# Side-chain changes in a minibinder against a DUF4434 protein

The target was a DUF4434 domain-containing protein from Chromatiaceae.

Target sequence: MVACQSNSSSHGKTVFYQPLNQDRTVSQVQWQQLFEAAANHGYRSLVVQWTRYDNVDFMAQDAQLKKVLQAAEQFNFTIWLGLNSDASYFSQMQQPEDERRRYFKLQLAHNLLQLNRLKKQMLVPAANFAGWYLPVELNDTDFSTQAQISWLAAELRLFKSSVKEAVAVSAFSNGQLSDNEYLGALQQISDTGFHIWLQDDAGVGFKSPARRQALLAQLPCRFAVISEHFRQLTTHELAFQARAASNEEIALAQRAIKGCHAQIVFSLRYLPFAEGVLVYK

Starting binder: MRKKVSFKKFLRKAIQQLEDVYDEYLENKGEENAKENFLDSLESTTVVLLALAEYNKDRFKFDDDD

In silico complex, binder last:
């Protein structure tokens, strides 16, 4: 008997691409080969994690994202376009609450500005466009009380009211909230109309494997899970570095993810067929 | 701790950003979506400017360096 919902069986897998300046040397043919290989491995959807990072505009720089989008469209991928990301996001969210609330509102404003810029460019055909991706990472350290969660939901609802298309955001748990509290917070955020993509935490490891498994077992099937195909090598004080996860590590982590969840892989850079083309960060 | 922000420089940038929105409208005047794009750009630009003013309200430096 099939236990999965038709949604999981009607979707191929989704993969993130994180634009980096170092990728500008990747040729059109190499991009085509990557997306052909991804399609052959069951991927049907691409998330561009951001189109703008601090003061770098990846849509303008050497046409890099245009090559990426063209190759993905050639192989019939649907596209999520990530908006604007700020390198200091996590440090800014550690500031006192009134300051970080003002900062978070500023990030939402910058992302609305980027959304409107991208709409004018119209680089993705409507038939291929899945929606927008808001490149913040929601977590229960930054939003741990009911007042904070309610404030966040109100701000996201305001953002969503300005946007006709689907909008997605990622989330992870630091373990600050119990599983029941955290799932309730996810429901409140989902009620704003945002798609919520939960990180499986296998790559970063904020939670023990047992705690990670317990949360994922309780996650409602409608939430997508981001499967982290990397393993972080650095502590939080250093610049992020990671290696690709081994096939054994991926298989072990996959045991915690129920078959009913849509899967989103982070990221194309860590997949075996990208080796030699996309260099690790 | 964030650096102080020159009020005069902030004001000059804000004015330039609004002028840029209008200049873009003029460059694309006559196109089907020109007015709609202008109104969307004006809205998002003013939202950013309000958020920036709010973010920096306790950090503005007023001086007579002119």

All structures and outcomes here came from computed predictions, and none was measured.

## The middle and far end of helix 2

Due to S44G and E54A, the predicted interaction was severely undermined. Binder Ser44 had rested against target Leu112 and Leu113 and hydrogen-bonded to Asn116, while binder Glu54 had formed a salt bridge with target Lys105 and a backbone hydrogen bond with Arg102. The mutant could not be placed reliably. Glycine may have loosened the helix, and alanine cannot form a salt bridge, but their effects were inseparable.

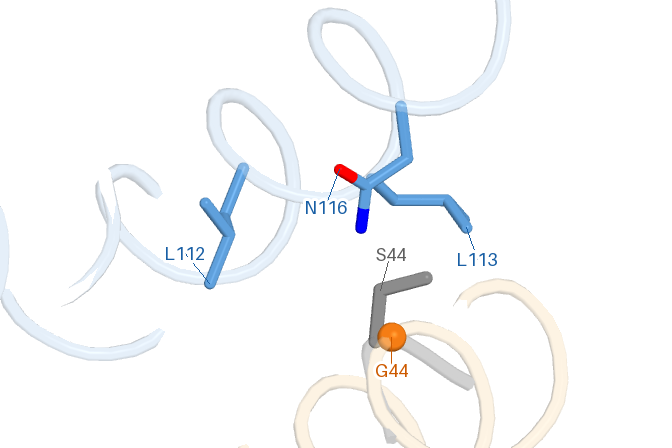
S44G beside target Leu112, Leu113 and Asn116, with the old side chain gray, the new orange and target residues blue. These views use one predicted model apiece and draw its polar contacts as dashes; some don't hold up in repeat predictions, and the text doesn't count them.

Taken on its own, S44A appeared to favor predicted binding, and this mutant became the running best. Ala44 kept both target leucines and lay against Asn116, which now hydrogen-bonded to binder Ser41 instead. A small, nonpolar, helix-favoring residue probably suited this greasy patch better than serine.

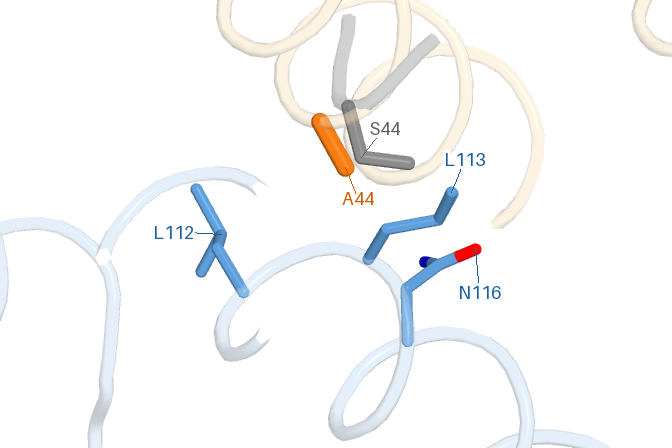
S44A with target Leu112, Leu113 and Asn116.

Once E43H and K57I were made, the binder was predicted to grip more tightly than the running best, and both were carried forward. His43 preserved glutamate's hydrogen bond to target Ser162, and Ile57, like lysine, only grazed target Arg102. The differences lay elsewhere: binder Tyr55 gained a hydrogen bond to target Gln92, while target Arg102 lost both its backbone bond with binder Glu54 and a like-charged neighbor, binder Arg2. The gain may therefore have been indirect, and neither change could be credited alone.

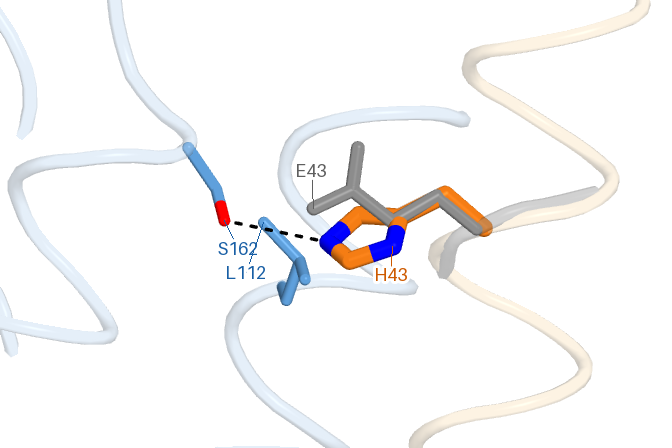
E43H with target Leu112 and Ser162.

## Around target Leu106

Due to R2A and L52P, the modelled interaction was badly weakened. Binder Arg2, in a loop, had only brushed target Glu99, whereas Leu52 in helix 2 had leaned on target Leu106. No dependable arrangement emerged. Proline lacks the backbone hydrogen that a helix needs, making it the likelier culprit.

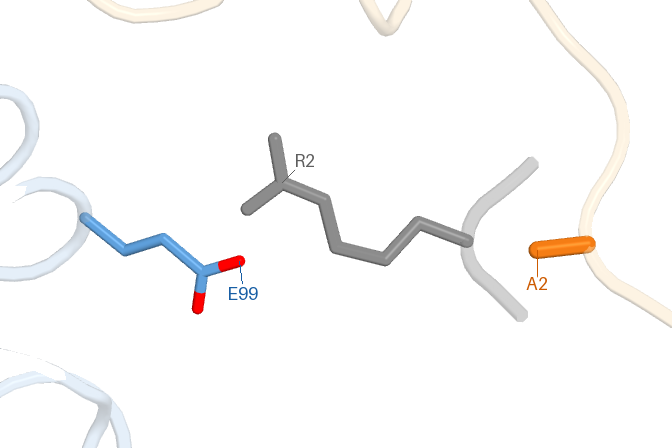
R2A near target Glu99, with the mutant laid onto the earlier design's pose.

Taken together, V48I and Y55M appeared to disfavor predicted binding strongly. In helix 2, Val48 had touched target Ala109, His110 and Leu113, and isoleucine lost the last of these. Met55 retained tyrosine's contacts with target Arg102 and Leu106 but lost Tyr103 and the hydrogen bond to Gln92. Both replacements were hydrophobic, suggesting that shape or hydrogen bonding also mattered.

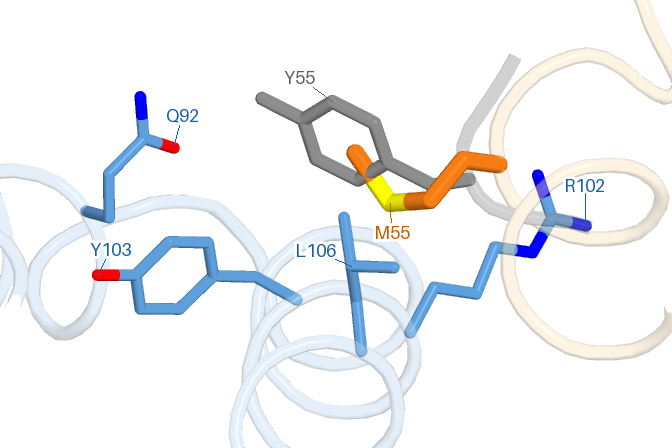
Y55M with target Gln92, Arg102, Tyr103 and Leu106.

With E54S and Y55W in place, the binder was expected to hold far more loosely than the running best. Ser54 gave up the salt bridge to target Lys105 and scarcely reached Arg102. Trp55 still covered target Arg102, Tyr103 and Leu106 and added Glu99, but made no bond to Gln92. The larger ring apparently could not repay the lost polar interactions.

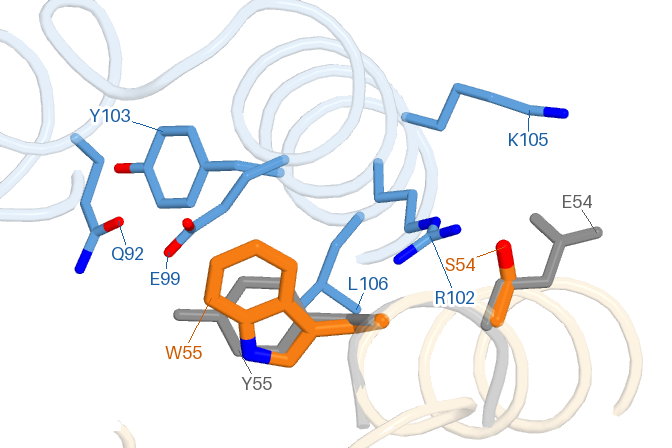
Y55W and E54S with target Gln92, Glu99, Arg102, Tyr103, Lys105 and Leu106.

## The target's leucine pair and the end of binder helix 2

Due to A44L and Y55L, the computed interaction was greatly undermined, leaving no trustworthy pose. Ala44 had sat against target Leu112 and Leu113, where leucine may have been too bulky. Leu55 had neither the ring that had met target Tyr103 nor a hydroxyl to offer Gln92.

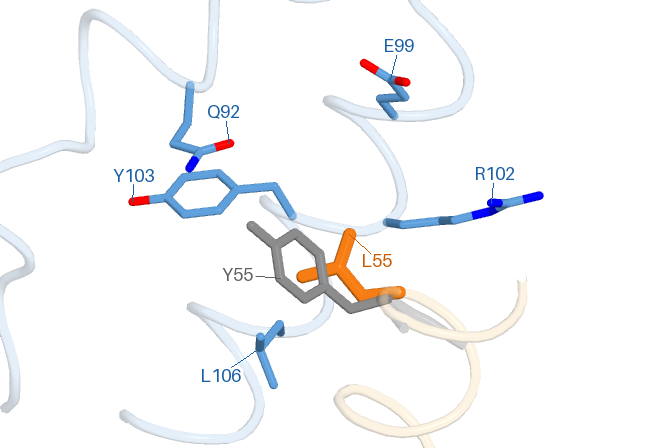
Y55L laid onto the earlier design's pose, with target Gln92, Glu99, Arg102, Tyr103 and Leu106.

As a pair, A44L and E54H appeared to disfavor binding heavily in the prediction. Leu44 reached target Asn116 as well as both leucines, but binder Val47 parted from target Ala109. His54 traded the bridge to target Lys105 for packing and a backbone hydrogen bond with Arg102, which binder Arg2 also approached. Binder Glu24 stopped packing against target Lys120, and binder Glu36 lost its salt bridge to target Lys164. New local contacts thus came with losses across the interface.

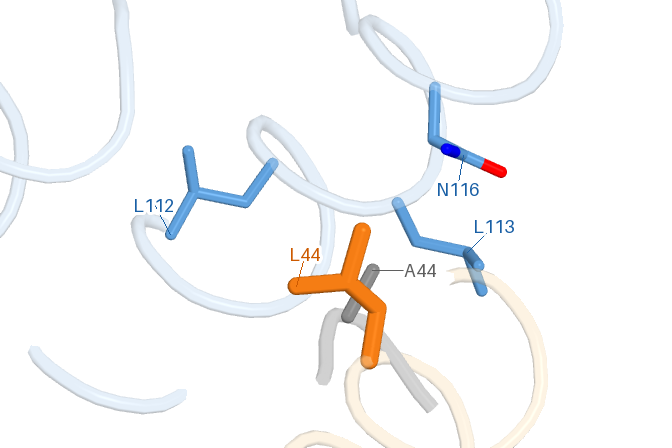
A44L with target Leu112, Leu113 and Asn116.

Once A44R and Y55E were made, the predicted grip was much looser than that of the running best, and the binder found no reliable placement. Arginine brought bulk and charge to a position that had faced the target's leucines, while glutamate removed the ring that had covered target Tyr103 and Leu106. Burying charge against nonpolar surface is costly, so either could have hurt.

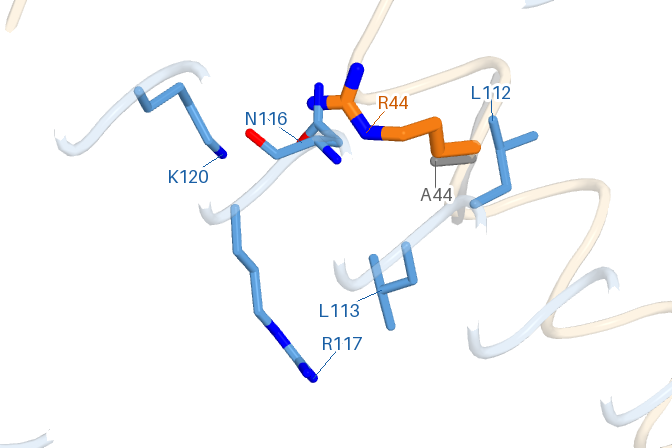
A44R laid onto the earlier design's pose, with target Leu112, Leu113, Asn116, Arg117 and Lys120.

## Around target Lys120 and Ala109

Due to E24K and A51L, the predicted interaction was sharply weakened. Glu24, in binder helix 1, had formed a salt bridge with target Lys120, whereas the like-charged lysine found no lasting contact. Ala51 in helix 2 had nestled against target Leu106, but leucine met Lys105, Leu108 and Ala109 in a shifted pose. Binder Asp40 gained a bridge to target Lys164, yet binder Ser41 lost its bonds to target Asn116 and Lys120, and binder Ala44 left target Leu112.

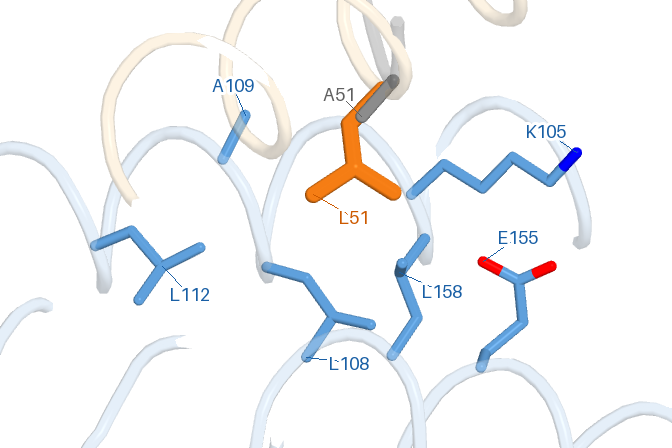
A51L with target Lys105, Leu108, Ala109, Leu112, Glu155 and Leu158, the old binder laid onto the new pose.

Taken together, E24D and A44E appeared highly unfavorable to modelled binding, and no credible complex resulted. The first shortened the acid that had paired with target Lys120. The second put a carboxylate where alanine had met target Leu112 and Leu113, neither of which could balance its charge.

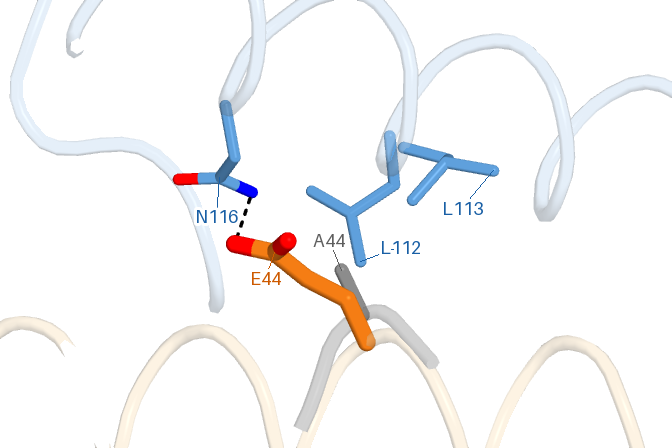
A44E with target Leu112, Leu113 and Asn116.

After T45I and V47N, both in helix 2, the binder was predicted to grip about as tightly as the running best, which stayed unchanged. Ile45 settled against target Leu113, which threonine had only skimmed. Asn47 gave up valine's packing against target Ala109 for glancing contact with it and Leu112. A gain and a loss may have cancelled, or both may have mattered little.

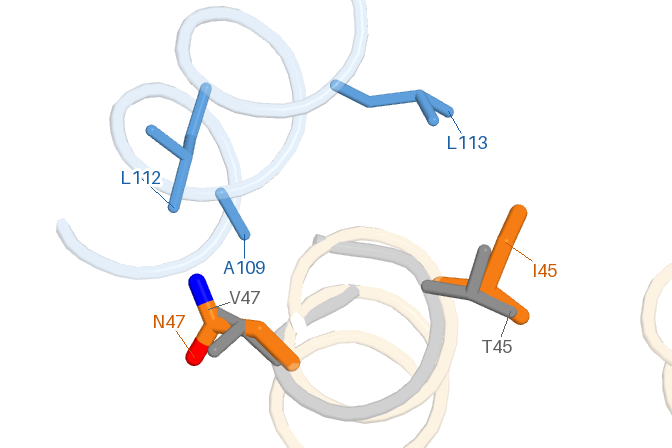
V47N and T45I with target Ala109, Leu112 and Leu113.

Due to R2M and A44L, the computed interaction was severely undermined. Met2, like arginine, hardly touched target Glu99. Leu44 kept target Leu112 but exchanged Leu113 for Asn116, and binder Val47 again lost target Ala109. That repetition suggested that leucine propped the helix away from the target, although A44L was never tested alone.

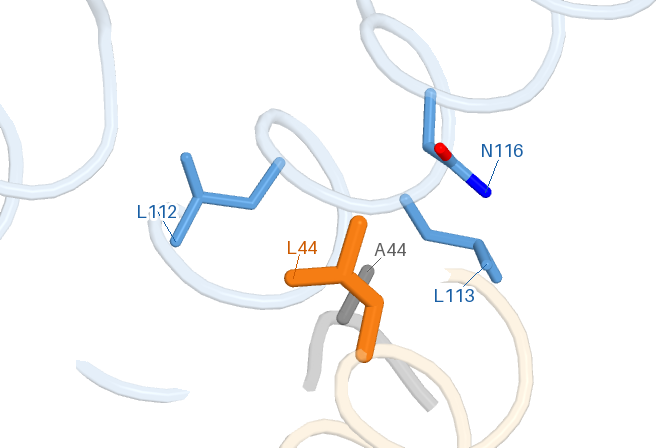
A44L beside target Leu112, Leu113 and Asn116.

Taken on its own, E24D appeared neutral for predicted binding and was not kept. Aspartate lost the packing against target Lys120 but preserved the salt bridge, so charge seemed more important than length. This also pointed to A44E as the damaging member of the earlier pair.

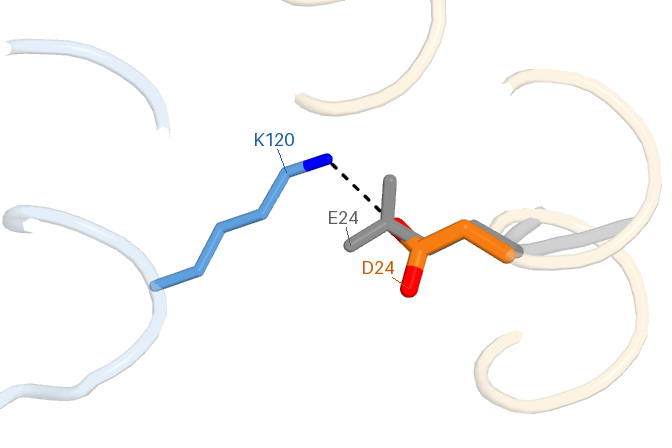
E24D with target Lys120.

Once S41H and A51M were made, the binder was expected to grip far more loosely than the running best. Ser41 in helix 2 had hydrogen-bonded to target Asn116 and Lys120, whereas histidine merely brushed Asn116. Met51 left target Leu106 for Lys105, Leu108, Ala109, Leu112, Leu158 and Phe159, and the pose shifted. Binder Arg2 and Asp40 met target Arg102 and Lys164, respectively, but binder Ala44 lost target Leu113, and binder Val47 and Val48 lost target Ala109. As with leucine, bulk at position 51 may have displaced the helix.

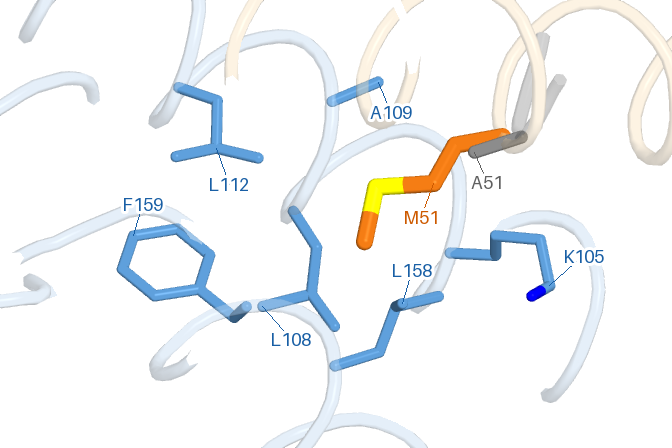
A51M with target Lys105, Leu108, Ala109, Leu112, Leu158 and Phe159, the old binder laid onto the new pose.

## Helix 2 and the following loop

Due to L52T and R59Y, the predicted interaction was reinforced, and both were kept. Thr52 only grazed target Leu106, where leucine had packed. In the loop, Arg59 had lacked a steady partner, whereas Tyr59 hydrogen-bonded to target Glu99. The new bond plausibly outweighed the lost packing, though neither change was isolated.

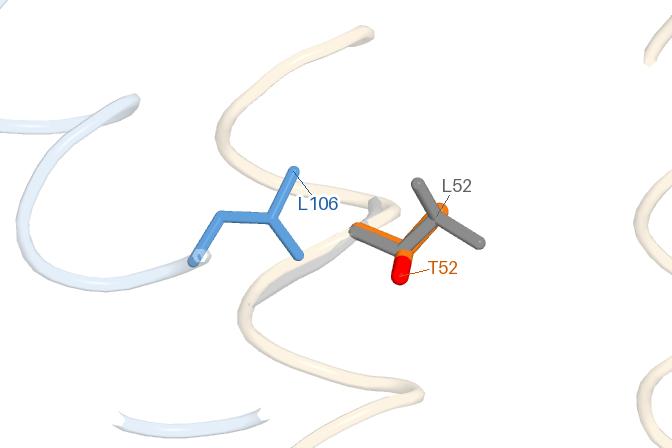
L52T with target Leu106.

## The whole interface

The best design combined E43H, S44A, L52T, K57I and R59Y. It ranked far above the start, with a confidently predicted interface.

Final binder: MRKKVSFKKFLRKAIQQLEDVYDEYLENKGEENAKENFLDSLHATTVVLLATAEYNIDYFKFDDDD

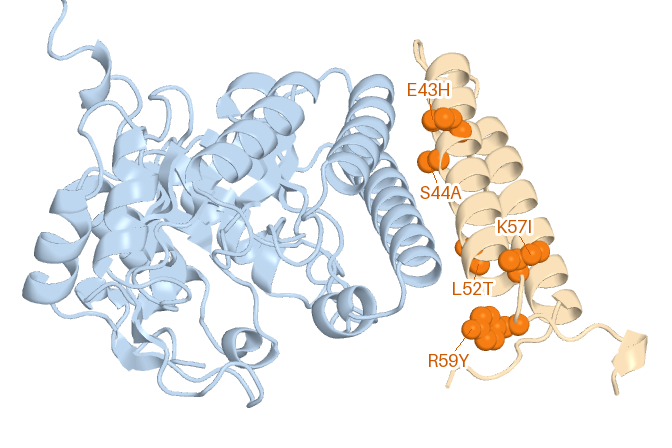
The final complex, with the target pale blue, the binder pale orange and side chains differing from the start as orange spheres.

The predictions favored a binder helix lying close against target Leu106, Ala109, Leu112 and Leu113, with compact nonpolar side chains: alanine at 44 and 51, and valine at 48 and, perhaps less strictly, 47. At 55 they favored tyrosine, which supplied both a ring for packing and a hydrogen bond to target Gln92.

Around this core, they favored acidic binder residues at 24, 36, 54 and 58, facing target Lys120, Lys164, Lys105 and Arg102, respectively. Hydrogen bonds joined binder Ser41 to target Asn116 and Lys120, binder His43 to target Ser162, and binder Tyr59 to target Glu99.

Judging from paired changes, the things to avoid were bulk, charge or glycine at 44, bulk at 41 or 51, proline within helix 2, replacement of Tyr55, and loss of negative charge at 24 or 54.